The target was GMP synthase from Chromobacteriaceae.

Target sequence: MKPIAIIQHVSLDGPEYFLDYLNRQAIPSRVFQVYAGDTLPEDVSLYAGVASFGGPMSVNDEALHDWILPEIAFLQRAIAADVPVIGHCLGGQLLARALGARVVKADIPEIGWIDLQTEPGTLARAWFGECSPLRVFQWHSDTFALPEGASLLVSSPYCRNQAFLYGGKHLGMQFHCEVKVEMIRQWLQVGYQEIDAHDLPSVMSAEGIAASLEMGMAQSHAQADVIYQRWLRGVYG

Starting nanobody, numbered sequentially along the chain: QLQLVESGGGLVQAGGSMRLSCAASRNIVNFEVGWHRQAPGKQRELVAKIFRTSTDYADSVKGRFTISRDNTKNTVYLQMNSLKVEDTAVYYCAAKAPLSGYEYWGQGTQVTVSS

Folding the sequences together gives this model.
């Protein structure tokens, strides 16, 4: 069974529940910590799928991060070879960039538990299920344009482009369905001042995030199971 | 909302020294803070940055400029020594949020180095 390539961009933003899901399915994986000097292989055919995760970097700061252009090229090779890609937050933005879409500052940041609206139709239902509203964890200030030929699947009141599907197999998400309790607790410790820097309806207080942590996490992982099962169907058939 | 205010700019003779300050309206202890500059007709460039105790400098200013921070005052400093005419620019303070990467920018302060 070919492994899943996992791309991690920073120590505080790992694959988390995605890796737990793969392990429960006995699916092999390899983590590339590109921030720590790991290099992505030239031959994408060694992997059954590619999963890219978050980070505070902008996809437009190629001059600051020597892994950005190599990762975009790797994702382009995966798309060309019909190797399914799934992107979370920064990883979704990198996938959008690999498909030729612009990534820019969002009009308004989103931090905390945010309700998403699924687009009408069978495609959004197939990838996200019947759940309404779709409650997800957000921590982002950039957004992606919808790539040409992609279908928009979900949106929020604050950021229209929350998830897209390209080529029936490549999913880009602006939100975090992979987070776990300890990761969010660490993010609250590190990002308290970031929350405090905003007084916006799209930014939940640290206390509000913590108060909803148990229920929000259960809902988030249930949603992640739907998304990951559907994506893996395209990976292994 | 977080605001950044630069101060300390002005006119100085070549070979002189100047210290710039960037005062933050909120606690930015976990932010990466940088000084950037834009000379007339040129693109804005990073001069120096600090994250916690880690510092980094543009090659053109190494050995002459020092970035530091005082977290009790929510202020980041740029000490500029051995100033050259080519250091003439508007200097901007920027703070980058640790998780989202959002950048807050000040309005800038003019530094003019006369020959």

All structures and binding outcomes described here were computed rather than measured.

## Variant 1: Leu99Tyr

Leu99Tyr was predicted to weaken binding greatly, and the starting design remained the current lead. In CDR3, Leu99 had rested against target Trp139, Trp187 and Val190, with its backbone hydrogen-bonded to target Glu194. With tyrosine, the nanobody could not be placed reliably, possibly because this hydrophobic site could not accommodate a large, rigid ring.

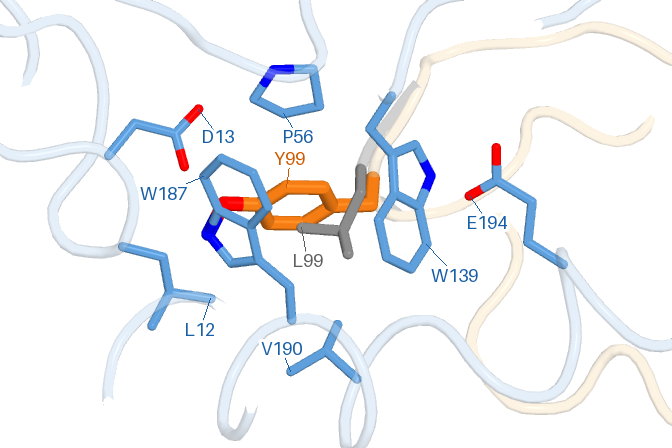
Leu99Tyr with target Trp139, Trp187, Val190 and Glu194, showing the old side chain in gray, the new one in orange and target residues in blue. In every panel, a dashed line is a polar contact in that particular model; the text counts only contacts that most of the models share.

## Variant 2: Asn30Leu

With Asn30Leu, predicted binding was stronger, and this variant became the current lead. The CDR1 asparagine had hydrogen-bonded to target Gln193 and the backbone of target Val190. Leucine instead lay against target Val190, Tyr192 and Gln193, bonding to the last through its backbone. Binder Asn27 and Val29 also gained hydrogen bonds to that glutamine, and binder Arg26 formed a salt bridge with target Asp199. This wider polar network may have mattered more than leucine's hydrophobicity.

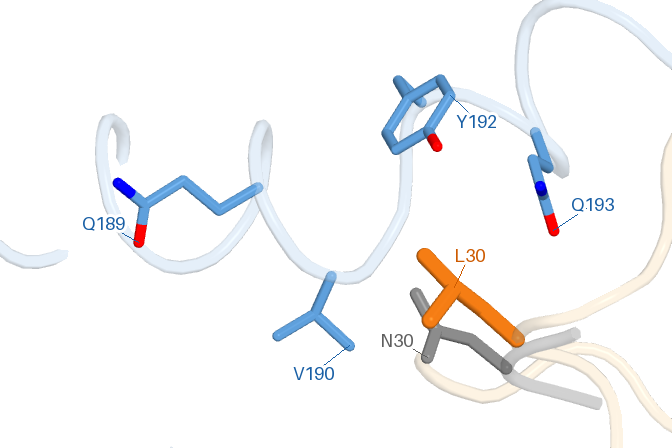
Asn30Leu with target Gln189, Val190, Tyr192 and Gln193.

## Variant 3: Asn27Gly+Val29Glu

Predicted affinity rose with Asn27Gly+Val29Glu, and both CDR1 replacements were carried forward. Gly27 gave up a hydrogen bond and most of its contact with target Gln193. Glu29 kept valine's backbone bond to that residue and added close contact and a second hydrogen bond, as suits a carboxylate beside an amide. Binder Tyr104 also reached target Ala197. Neither replacement was tested alone, so their contributions could not be separated.

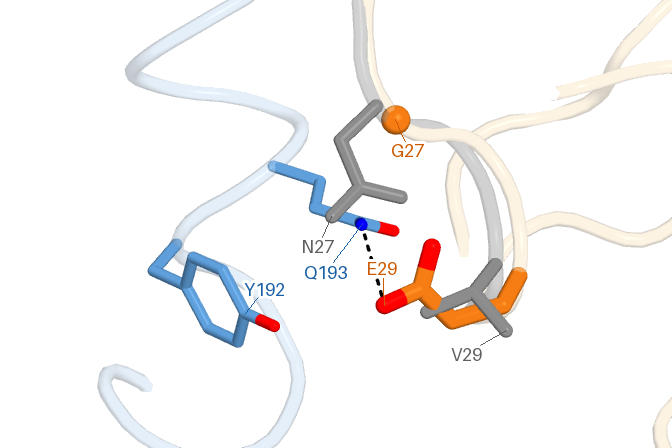
Asn27Gly+Val29Glu with target Tyr192 and Gln193.

## Variant 4: Phe51Tyr

Phe51Tyr left predicted binding essentially unchanged and was not retained. Neither ring made a persistent target contact from this CDR2 position, so the added hydroxyl probably had no partner across the interface.

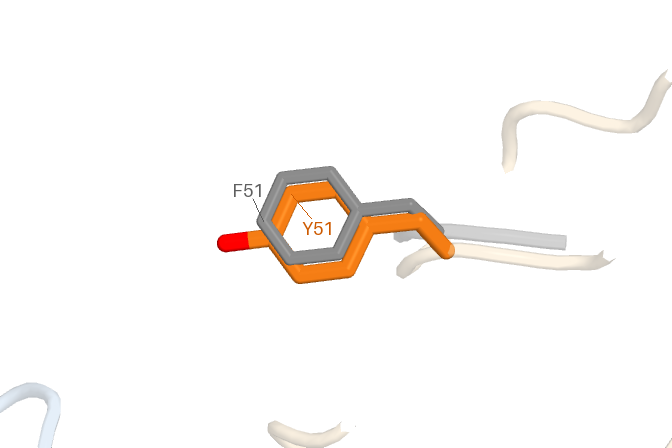
Phe51Tyr, with no target residue near enough to be drawn.

## Variant 5: Phe31Trp

Computed binding went down with Phe31Trp, and the current lead was kept. Phe31 in CDR1 had sat against target Gln193 and Glu194. Tryptophan preserved these contacts and extended to target Ala197, while binder Tyr104 lost its contact with that alanine. The larger ring may have crowded its neighbours along the target helix.

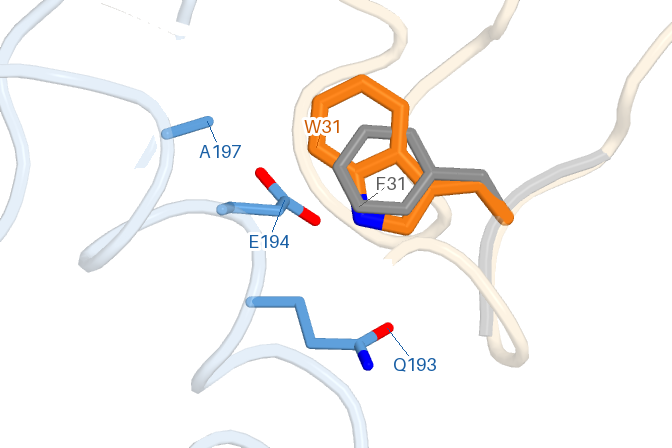
Phe31Trp with target Gln193, Glu194 and Ala197.

## Variant 6: Tyr104Leu

Tyr104Leu was predicted to strengthen binding and was incorporated into the current lead. The CDR3 tyrosine had touched target Ala197 and His198 and hydrogen-bonded to the histidine, whereas leucine made no lasting target contact. Binder Tyr102 switched from target Ser141 to His198, and binder Ser100 gained contact with target Trp139. Removing the ring may have let the rest of CDR3 settle more favorably.

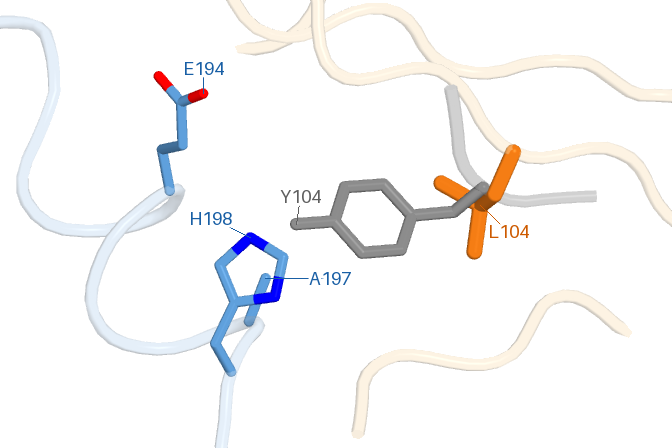
Tyr104Leu with target Glu194, Ala197 and His198.

## Variant 7: Leu99Phe

Predicted affinity fell sharply with Leu99Phe, which was discarded. Phenylalanine still met target Trp139 and Trp187 but lost leucine's contact with target Val190. Although binder Tyr102 reached target Glu194, binder Ser100 lost both its backbone bond to that glutamate and its contact with target Trp139. Together with Leu99Tyr, this suggested that an aromatic ring fitted poorly here even without a hydroxyl.

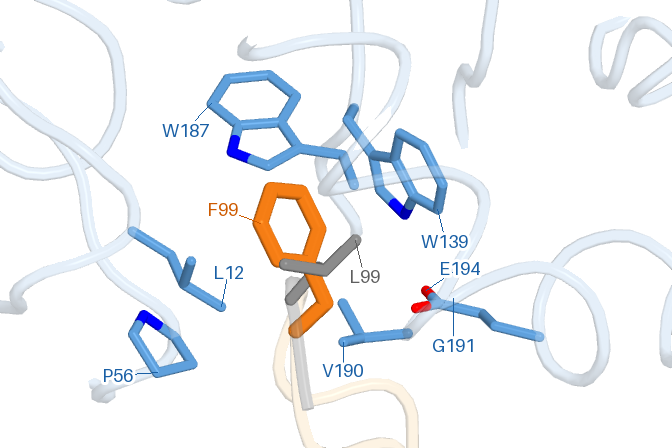
Leu99Phe with target Trp139, Trp187, Val190 and Glu194.

## Variant 8: Ile28Asp+Leu30Val

Predicted binding was reduced by Ile28Asp+Leu30Val, and neither replacement was kept. Binder Ile28 had only grazed target Gln193, while Leu30 had engaged target Val190, Tyr192 and Gln193. Neither new residue held a stable contact, and the nanobody shifted: its first two residues lost their bonds to target Asp199 and Ala197, and its Phe31 met target Pro56, Met57 and His65. Either the new charge or valine's branching near the backbone might have disturbed CDR1.

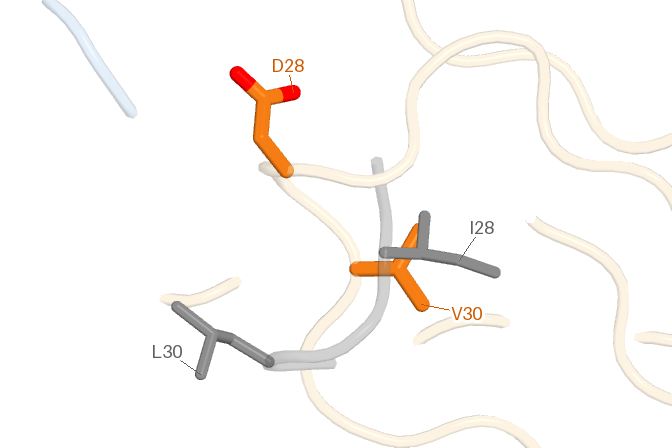
Ile28Asp+Leu30Val, with the previous binder overlaid on the new pose and no target residue near enough to be drawn.

## Variant 9: Leu30Ser

With Leu30Ser, predicted binding was about the same, so leucine stayed. Serine lost leucine's nonpolar contacts with target Val190, Tyr192 and Gln193, but kept the backbone bond to the glutamine and added another hydrogen bond to it. Binder Gln1 also gained contact with target His198. A hydrophobic side chain thus appeared dispensable, and the backbone bond shared by leucine and serine may have counted for more.

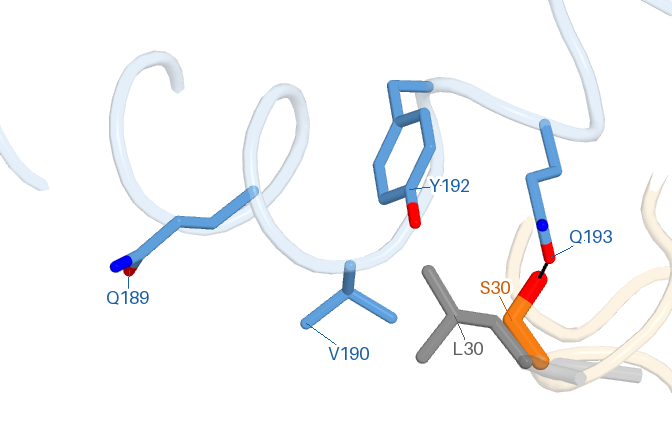
Leu30Ser with target Gln189, Val190, Tyr192 and Gln193.

## Variant 10: Phe31Tyr+Tyr102Phe

Phe31Tyr+Tyr102Phe made predicted binding much weaker, and the current lead stood. With a hydroxyl added, binder residue 31 kept contact with target Gln193 but lost Glu194. With one removed, binder residue 102 moved from target His198 to Ser141. Binder Ser100 lost contact with target Trp139, while binder Glu29 gained a hydrogen bond to target Tyr192. Reversal of the CDR3 contacts seen with Tyr104Leu may have contributed, but neither replacement could be singled out.

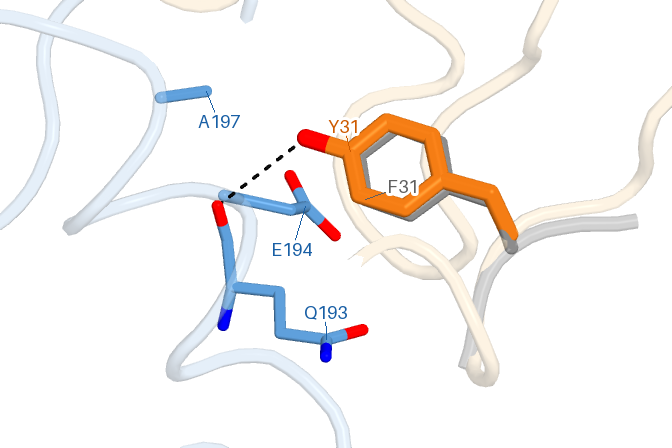
Phe31Tyr with target Gln193, Glu194 and Ala197.

## Variant 11: Pro98Met+Leu99Asn

Computed binding went down steeply with Pro98Met+Leu99Asn, and the pair was dropped. Binder Pro98 had lightly brushed target Pro56 and Val190, and Leu99 had occupied the hydrophobic site. The new residues lay on a different surface, Met98 against target Pro157 and Tyr158, and Asn99 hydrogen-bonded to target Glu110, Asp115 and Ser202. Binder Ser100 lost its contact with target Trp139 and its backbone bond to target Glu194. Losing proline's rigidity, leucine's nonpolar anchor or both probably displaced the loop.

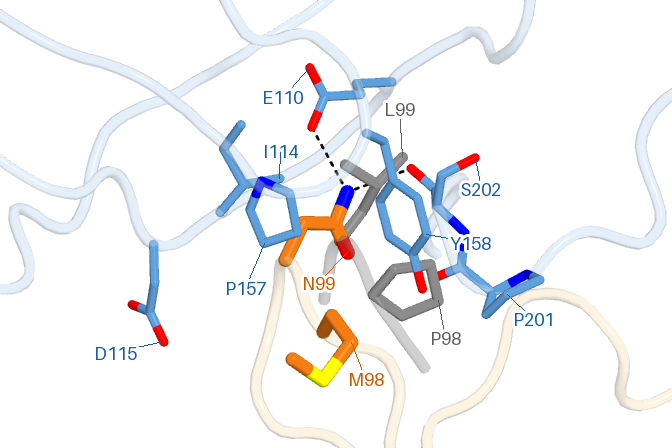
Pro98Met+Leu99Asn with target Glu110, Asp115, Pro157, Tyr158 and Ser202, the previous binder being overlaid on the new pose.

## Variant 12: Ser100Ile

Ser100Ile was predicted to weaken binding severely and was not adopted. Serine had nestled against target Trp139 and His140, with its side chain hydrogen-bonded to target Glu194. Isoleucine kept the backbone bonds to target Ser141 and Glu194 and touched more of the target, including Ile111, but could not make the side-chain bond. Binder Tyr102 gained contact with target Ser141, and binder Leu30 lost target Val190. Placing hydrocarbon against a carboxylate that had been paired with a hydroxyl likely outweighed the added contact.

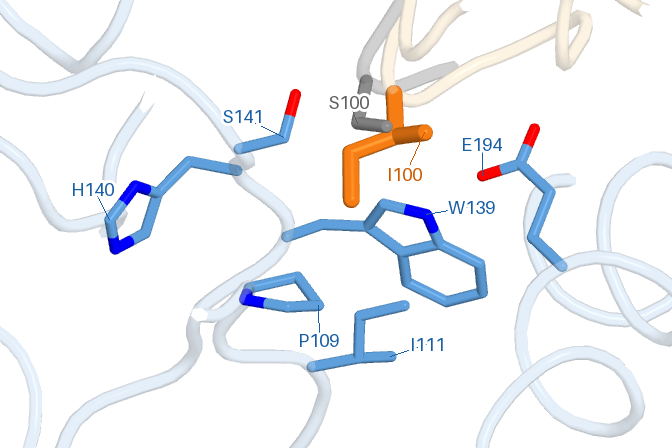
Ser100Ile with target Ile111, Trp139, His140, Ser141 and Glu194.

## Variant 13: Lys96Val

Predicted affinity held roughly steady with Lys96Val, and lysine was retained. This CDR3 residue had only skimmed target Pro56 and Asp61, and valine made no consistent contact. The lysine's charge therefore seemed to contribute little, despite the nearby aspartate.

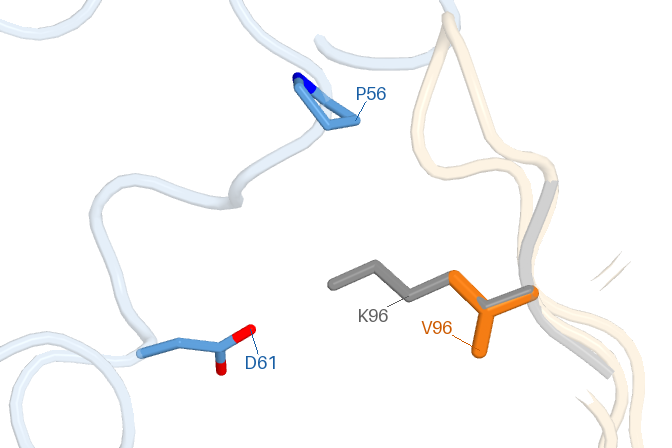
Lys96Val with target Pro56 and Asp61.

## Variant 14: Arg52Gly+Leu99Ile

Arg52Gly+Leu99Ile left computed binding about level and was not carried forward. In CDR2, glycine removed a marginal contact with target Val190. In CDR3, isoleucine reproduced leucine's contacts with target Trp139, Trp187 and Val190 and made a backbone bond to target Glu194, while binder Ser100 gained a hydrogen bond to target Ser141. The site apparently accepted another aliphatic residue of the same size, although isoleucine was not tested alone.

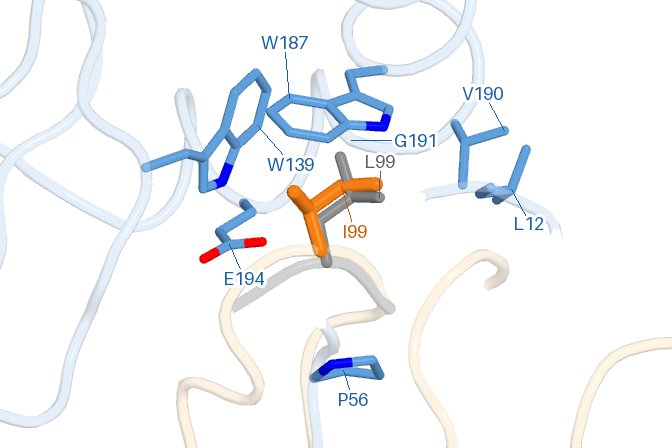
Leu99Ile with target Trp139, Trp187, Val190 and Glu194.

## Variant 15: Thr53Asp

With Thr53Asp, predicted binding was effectively unchanged, and the current lead was kept. Neither residue engaged the target steadily from this CDR2 position, so the added charge probably lay too far away to matter.

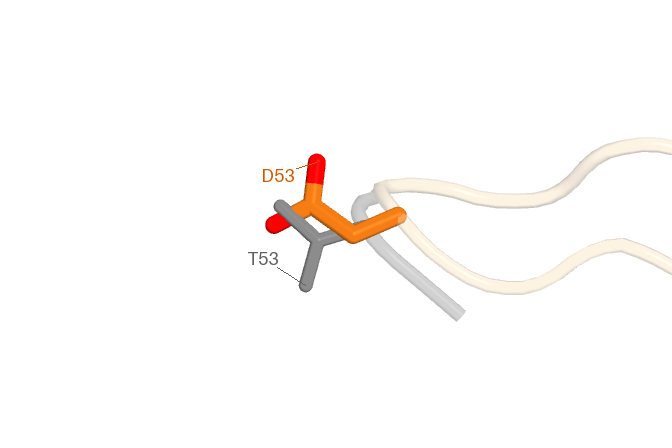
Thr53Asp, with no target residue near enough to be drawn.

## Final design and target preferences

The best design overall carried Asn27Gly+Val29Glu+Asn30Leu+Tyr104Leu. Its predicted binding was much stronger than that of the starting nanobody, and its interface was modelled with confidence.

Final sequence: QLQLVESGGGLVQAGGSMRLSCAASRGIELFEVGWHRQAPGKQRELVAKIFRTSTDYADSVKGRFTISRDNTKNTVYLQMNSLKVEDTAVYYCAAKAPLSGYELWGQGTQVTVSS

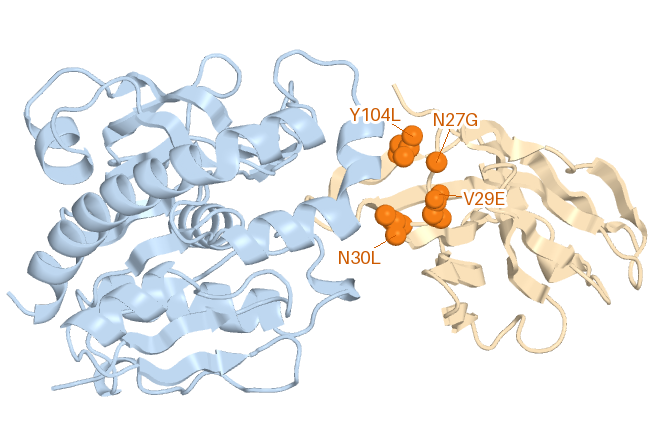
The final complex, with the target in pale blue, the binder in pale orange and side chains that differ from the start as orange spheres.

In CDR3, the predictions favored leucine, or probably isoleucine, at position 99 against target Trp139, Trp187 and Val190. Beside it they favored a small hydrogen-bond donor, Ser100, paired with target Glu194. Leucine was preferred to tyrosine at binder position 104, with binder Tyr102 then resting against target His198.

In CDR1, they favored backbone hydrogen bonds from positions 29 and 30 to target Gln193, with Gly27 and Glu29 together and either leucine or serine at 30. Phenylalanine suited binder position 31, against target Gln193 and Glu194. Binder Gln1, Leu2 and Arg26 held the adjoining target stretch from Asp196 to Asp199, with the arginine supplying a salt bridge.

The predictions disfavored aromatic rings at binder position 99, isoleucine at 100 and tryptophan at 31, as well as the pairs Ile28Asp+Leu30Val, Phe31Tyr+Tyr102Phe and Pro98Met+Leu99Asn. The replacements tried in CDR2 and at binder position 96 made little difference. Overall, matching side-chain shape and preserving polar partners appeared to matter more than simply touching more of the target.